Shaping a nanobody to a DUF1492 protein

The site on this DUF1492 domain-containing protein from Ruminococcus poses a problem of mixed chemistry. Small nonpolar patches on its helices lie beside charged side chains and polar loops, so a binder has to cover greasy surface without stranding groups that need water or a hydrogen-bond partner.

The target sequence is: MQQNSQSGQYYADYLSCISDPHIYAVMKCIYVQKLTQEQTAEQLCISPSTVYRVHKVGCRTINEIIQGGVQNGK

The starting nanobody is: QVQLVESGGGLVQAGGSLRLSCAASGSISSVSFMGWYRQAPGKQRDFLAVINSRGRTDYADSVKGRFTISRDNAKNTAYLQMNSLKVEDTAVYYCAASEKDTGEGTYWGQGTQVTVSS

Here is the predicted structure of the unmutated complex.
């Protein structure tokens, strides 16, 4: 599934939906701090391939939450 | 599997400080990131802070400057130092840990209650 039409602000806005600390850290670097994946790897002291995989999981997590919706009155 | 046990919660007056601990045991070589979250009654769970095994940290804006996350890798323990506590900091505080190479498999502690009284 191509995600090129979604803005980085979209993922930054939904970052609070991520409960895993590894995914949270990577996604915040990319979408809030606006770092490249290579810069994220350097800042977090993890491999670029780990950043790539974790970033994909983070995007999938947010997309699934949005598709599933949160029905808690807001 | 990794087990997390939080400690250090309790009752504290506003303006006070409290230090939470989260001890990890089990297959700890699989743990890369540890974090702290909290949930107040009727609210969504909030991210507070994260630290990895290399000591890199990040914080929610709401607690930056008041809370400090740290980690003692020899003890496999993460800490949350909470200063200048406010009544709004009252919540159950949860420790979390991530598996090393993926975002799959988040481990959670049982939570520790922090109550800040005026």
């Amino acid at each position: 599934m191509q995600q090129n039409s979604q803005s980085g602000q979209y993922y930054a806005d939904y970052l609070s939906c991520i409960s895993d600390p590894h995914i949270y850290a990577v996604m915040k670097c990319i979408y809030v701090q606006k770092l490249t994946q290579e810069q994220t790897a350097e800042q977090l002291c993890i491999s670029p391939s780990t950043v790539y995989r974790v970033h994909k999981v983070g995007c999938r997590t947010i997309n699934e939450i949005i598709q599933g919706g949160v029905q808690n009155g807001k | 599997q990794v087990q997390l046990v939080e400690s250090g919660g309790g009752l504290v007056q506003a303006g006070g400080s409290l230090r939470l601990s989260c001890a990890a045991s089990g297959s700890i070589s699989s743990v890369s990131f540890m974090g702290w979250y909290r949930q107040a009654p009727g609210k969504q769970r909030d991210f507070l802070a994260v630290i990895n095994s290399r000591g890199r940290t990040d914080y929610a804006d709401s607690v930056k400057g008041r809370f400090t996350i740290s980690r003692d890798n020899a003890k496999n323990t993460a800490y949350l130092q909470m200063n200048s506590l406010k009544v709004e900091d009252t919540a159950v505080y949860y420790c979390a840990a991530s598996e090393k190479d993926t975002g799959e498999g988040t481990y959670w502690g049982q939570g520790t209650q922090v109550t800040v009284s005026s």

Numbering runs sequentially along each chain and follows no antibody scheme. All structures and binding outcomes here are computed, with no measurements behind them. Each round tests a binder mutation against the reference, meaning the best design so far.

Should we expect R54A to leave binding intact, or change it? Result: the prediction changes for the better. The binder's Arg54, in CDR2, rests against the target's Cys45, and alanine keeps that contact. The long, charged side chain therefore seems unnecessary here. A backbone hydrogen bond from the binder's Asp101 to the target's Arg53 disappears, but the variant becomes the reference.

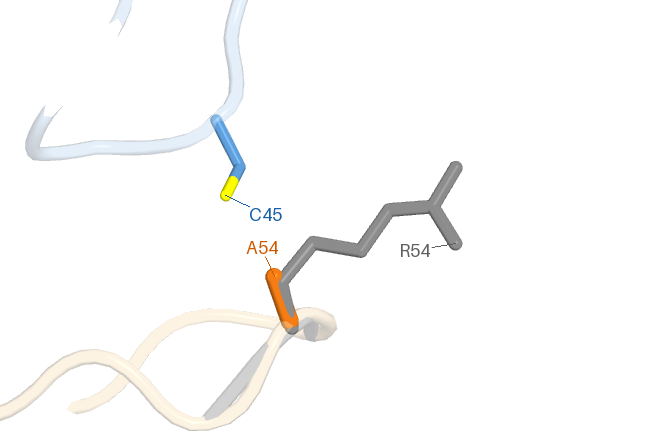
R54A beside the target's Cys45, with the old side chain gray, the new one orange and target residues blue. These views use one predicted model apiece and draw its polar contacts as dashes; the discussion ignores those that don't recur across predictions.

Is predicted binding stronger or weaker with F33M? Result: weaker. The binder's Phe33, in CDR1, lies across the target's Pro21, His22, Ala25 and Leu44. With methionine there is no reliable pose, which suggests that a flexible chain cannot replace the broad, flat ring. Phe33 stays.

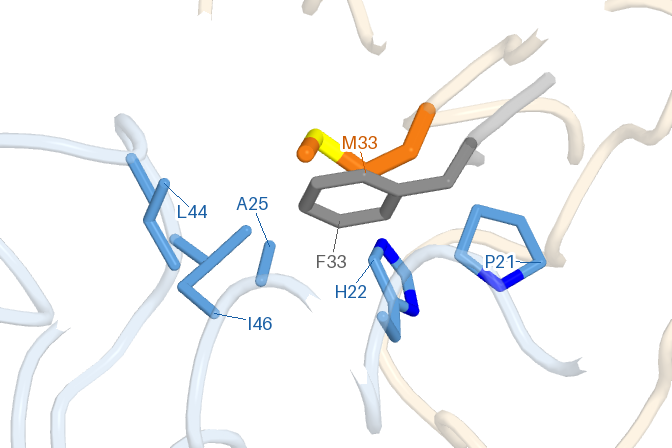
F33M with the target's Pro21, His22, Ala25, Leu44 and Ile46.

Which direction does modelled binding move with G105V? Result: it stays about flat. In CDR3, glycine and valine alike only graze the target's Asp20, so the added carbons find little to do. The reference keeps glycine.

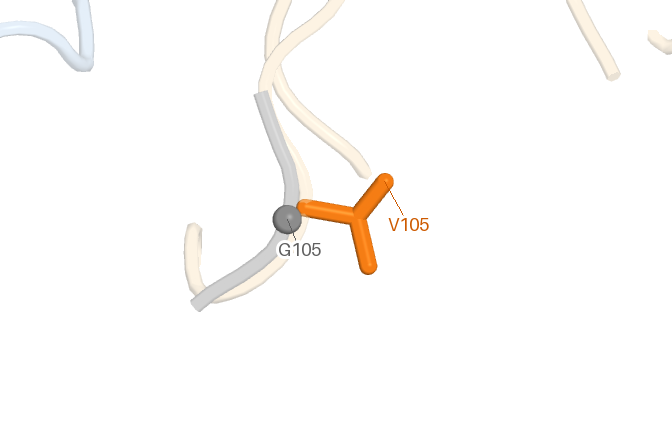
G105V, with no target residue near enough to draw.

What is the expected affinity change for R56G? Result: a large decrease. The binder's Arg56, in CDR2, hydrogen-bonds to the backbone of the target's Glu42 and Gln43 and lies along Gln43, Leu44 and Cys45. Glycine removes that whole side chain and may loosen the loop, and the model finds no convincing pose. Arg56 stays.

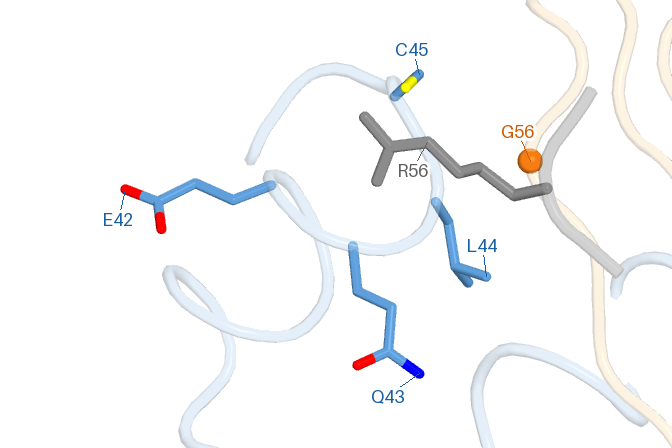
R56G with the target's Glu42, Gln43, Leu44 and Cys45.

How does D58I affect predicted affinity? Result: affinity increases. The binder's Asp58, in CDR2, forms a salt bridge with the target's Lys28. Isoleucine gives that up but still packs against the lysine, and adds the target's Ala25, Cys29 and Leu44. Covering this nonpolar patch is probably worth more than the charge pair. Elsewhere, the binder's Asp101 regains its bond, while its Phe33 slips off the target's Leu44 and its Tyr37 stops packing against the target's Ser19. D58I joins the reference.

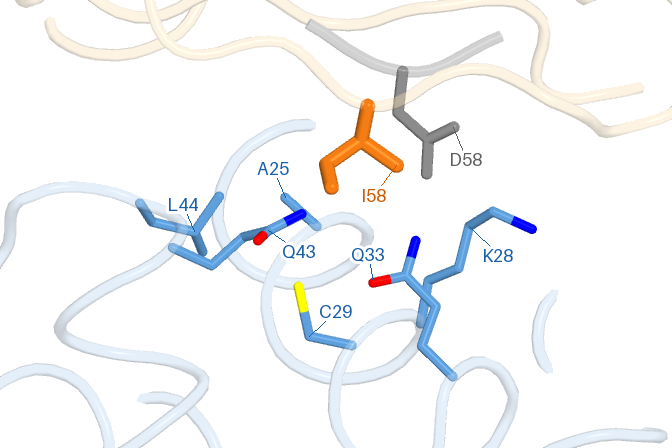
D58I among the target's Ala25, Lys28, Cys29 and Leu44.

Should we prioritize T106L when choosing binders to make? Result: no, predicted binding falls. The binder's Thr106, in CDR3, hydrogen-bonds to the target's Asp20. Leucine touches the target's Ser19 and Asp20 but has no hydroxyl to offer the carboxylate. That loss seems to outweigh new contacts from the binder's Phe33 and Tyr59, and threonine is retained.

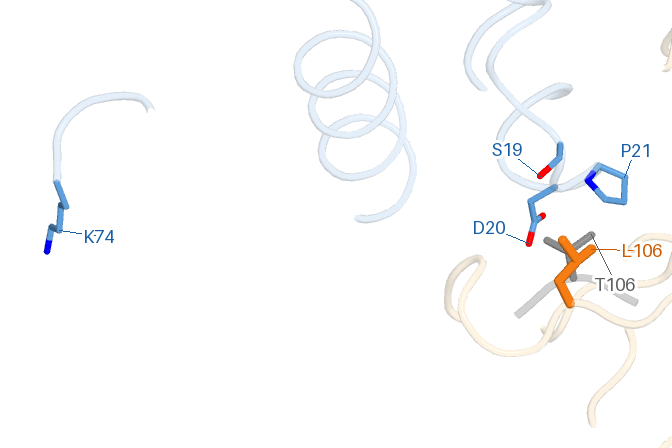
T106L near the target's Ser19, Asp20 and Pro21.

Should R56Y leave modelled binding intact, or change it? Result: change it, for the worse. Tyrosine hydrogen-bonds to the target's Gln43 and packs on Gln43 and Leu44, but lacks arginine's bond to Glu42 and contact with Cys45. The binder's Ile58 also loses the target's Leu44, although Tyr37 and Tyr59 gain contacts. A stiff, neutral ring may suit this helix end less than a flexible cation. Arg56 remains.

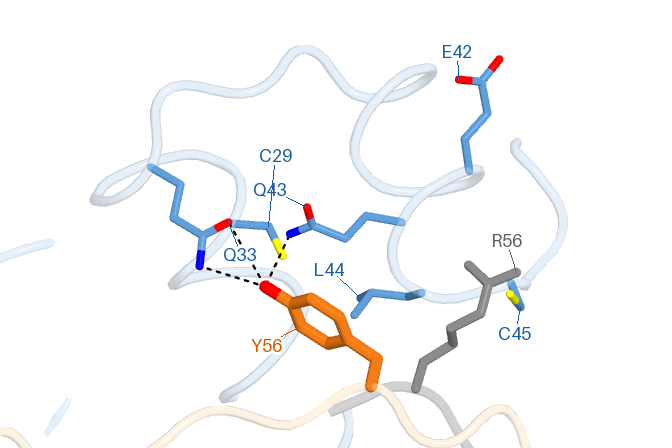
R56Y with the target's Glu42, Gln43, Leu44 and Cys45.

Stronger or weaker: which describes the prediction for V50T? Result: stronger. In CDR2, the binder's Val50 presses on the target's Pro21, whereas the similarly shaped but more polar threonine only brushes Pro21 and Ala25. That alone does not explain the gain. Nearby residues may settle better, since the binder's Ser32, Phe33 and Tyr37 recover contacts with the target's His22, Leu44 and Ser19, respectively. V50T is carried forward.

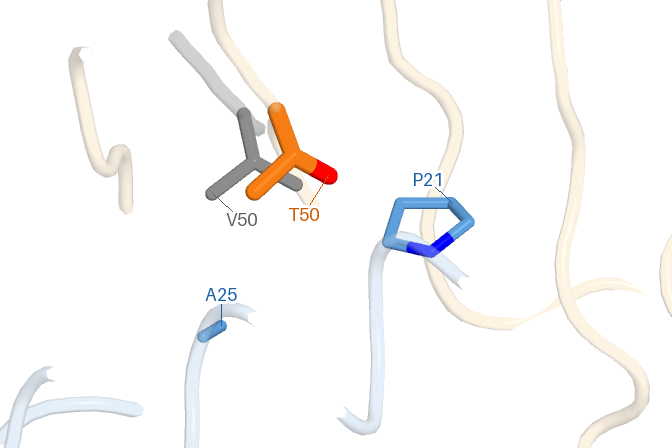
V50T next to the target's Pro21 and Ala25.

Which way does computed binding go with G105K? Result: it holds about level. Lysine could in principle pair with the target's Asp20, but like glycine it makes only glancing contact, and no salt bridge appears. The reference is unchanged.

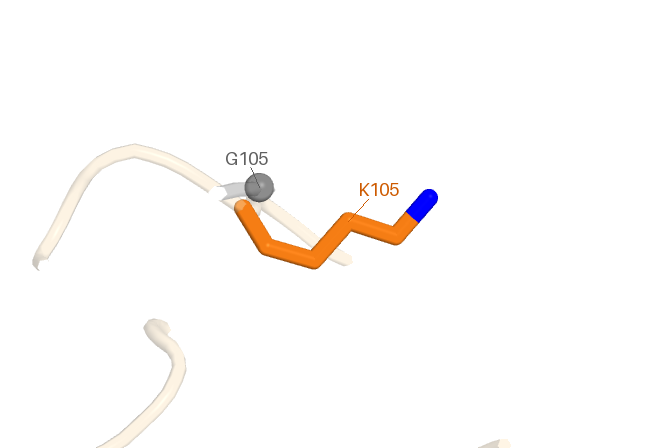
G105K, with no target residue within drawing range.

What affinity change is expected for F33I? Result: a large decrease. Isoleucine is hydrophobic, yet the variant has no dependable pose. Together with the methionine result, this suggests that spanning the target's Pro21, His22, Ala25 and Leu44 takes the shape of a ring as well as its greasiness. Phe33 is kept.

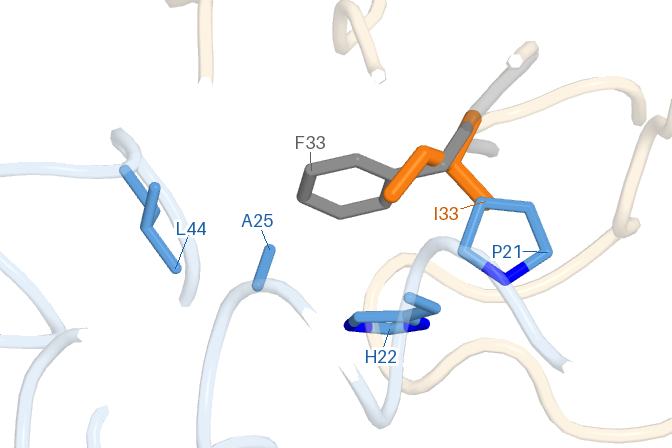
F33I laid onto the earlier design's pose, with the target's Pro21, His22, Ala25 and Leu44.

What does S32T do to predicted affinity? Result: nothing discernible. The binder's Ser32, in CDR1, hydrogen-bonds to the target's His22, while threonine scarcely reaches it. That bond appears dispensable, but the mutation offers no advantage and is not adopted.

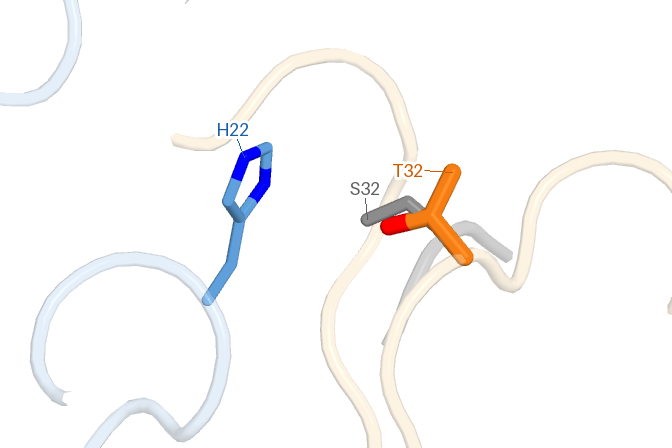
S32T beside the target's His22.

Does E99F deserve priority? Result: not particularly, as predicted binding is about the same. In CDR3, the binder's Glu99 only skims the target's His22. Phe99 hydrogen-bonds to it, but through the backbone, not the ring. The binder's Ser98 and Thr102 gain packing while its Phe33 and Arg56 lose some, so the shifts may cancel. Glu99 stays.

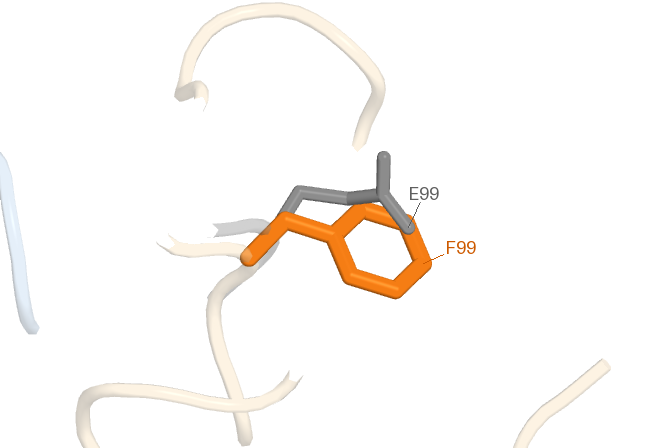
E99F, with no target residue close enough to show.

Should we expect I28T to alter binding? Result: no, the prediction is essentially intact. Neither isoleucine nor threonine at this CDR1 position makes lasting contact with the target, which probably explains why the added polarity matters little. The reference stands.

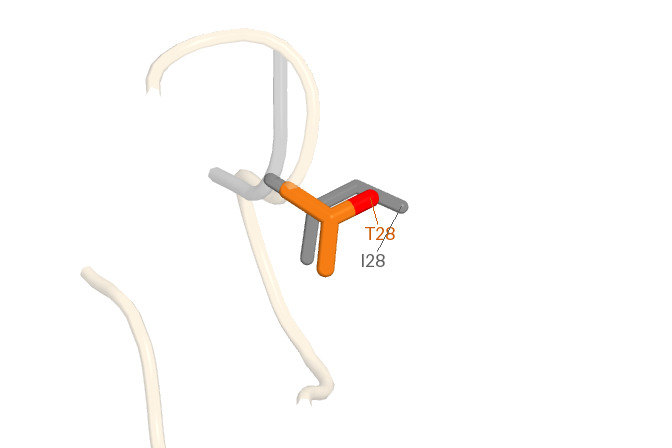
I28T, with no target residue near enough to appear.

Is the G105F variant predicted to be stronger or weaker? Result: much weaker. Glycine's faint contact with the target's Asp20 gives way to no stable contact, and the binder's Arg56 loses its bond to the backbone of the target's Glu42. These changes hardly explain so large a drop. Since valine and lysine are tolerated, the bulky ring may disturb CDR3. Glycine remains.

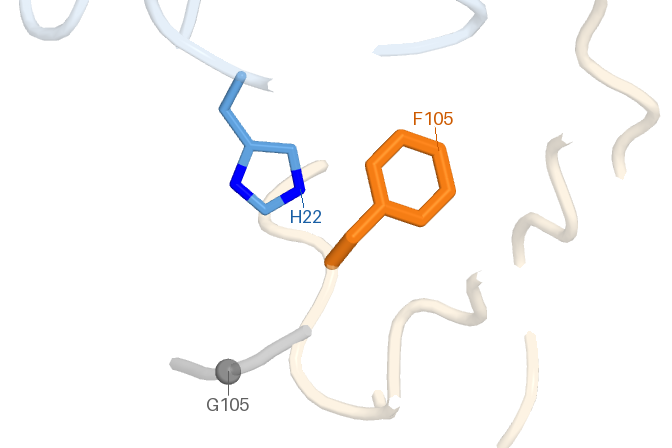
G105F with the target's His22, showing the old binder laid onto the new pose.

Where does modelled binding move with R56K? Result: it stays roughly flat. Lysine still lies against the target's Leu44 and Cys45 but lacks arginine's backbone hydrogen bonds, and the binder's Tyr37 loses its bond to the target's Ser19. Arginine's bonds thus look optional. What it shares with lysine, and not with glycine or tyrosine, is a long, flexible, positive side chain, which plausibly suits the partial negative charge at a helix's C-terminal end. The reference keeps arginine.

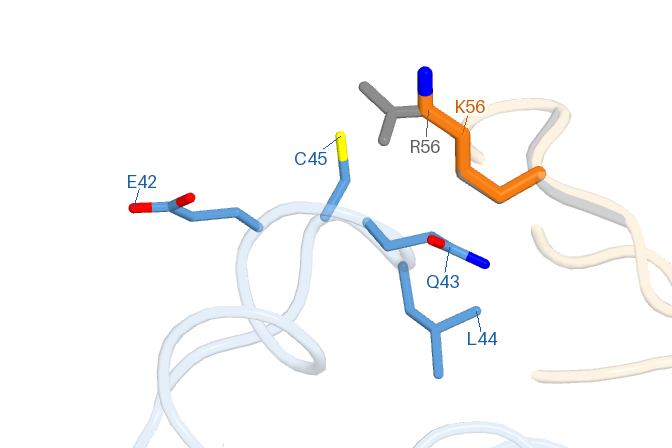
R56K with the target's Glu42, Gln43, Leu44 and Cys45.

What is the expected change in affinity for S98P? Result: a decrease. The binder's Ser98, in CDR3, hydrogen-bonds to the target's Asp20 and the backbone of His22. Proline still packs against His22 but cannot donate a hydrogen bond, a likely cause of the decline. The binder's Ser32 also loses its bond to the target's His22, and its Phe33 leaves the target's Leu44. Ser98 is retained.

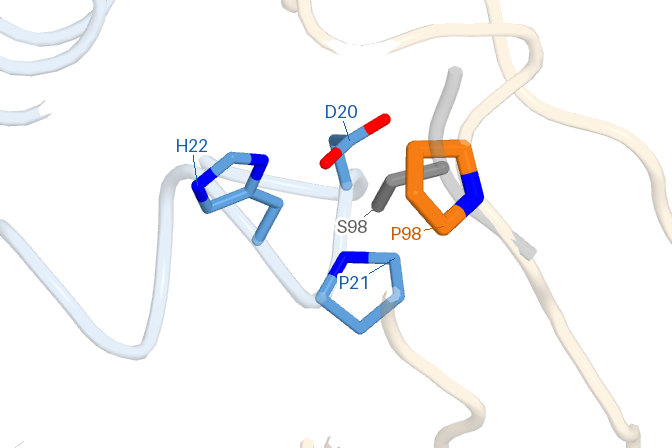
S98P with the target's Asp20, Pro21 and His22.

The best design overall is V50T/R54A/D58I, predicted to bind far better than the start and with a confidently modelled interface. In it the target's Lys28 has a salt bridge again, now with the binder's Asp61.

Its sequence is: QVQLVESGGGLVQAGGSLRLSCAASGSISSVSFMGWYRQAPGKQRDFLATINSAGRTIYADSVKGRFTISRDNAKNTAYLQMNSLKVEDTAVYYCAASEKDTGEGTYWGQGTQVTVSS

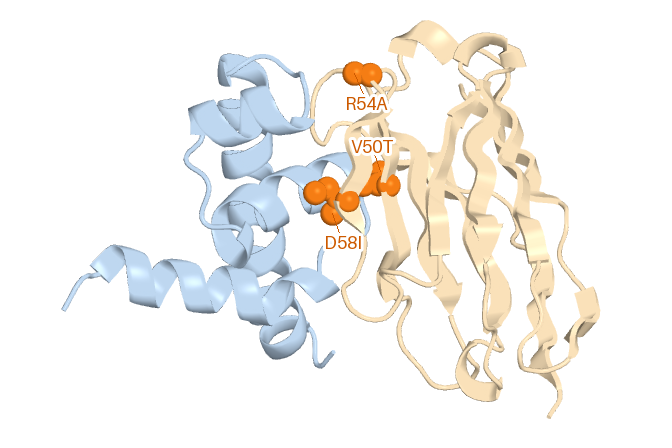
The final complex, with the target pale blue, the binder pale orange and side chains that differ from the start as orange spheres.

For this target, the predictions favor nonpolar cover on the helices and polar partners around Asp20. On the binder, that means phenylalanine at 33 over the target's Pro21 and His22, isoleucine at 58 against its Ala25, Lys28 and Leu44, and arginine or lysine at 56 along its Leu44 and Cys45. Small hydroxyl side chains at binder positions 98 and 106 serve the target's Asp20, while alanine is preferred at 54 and threonine at 50. The framework residues Tyr37, Phe47 and Trp108 add contacts with the target's Ser19 and Tyr24, though their importance is untested.

Binder positions 28, 32 and 99 tolerate the mutations tried. The predictions argue against swapping the ring at 33 for an aliphatic chain, putting glycine or tyrosine at 56, removing the hydrogen-bond donors at 98 or 106, and placing phenylalanine at 105.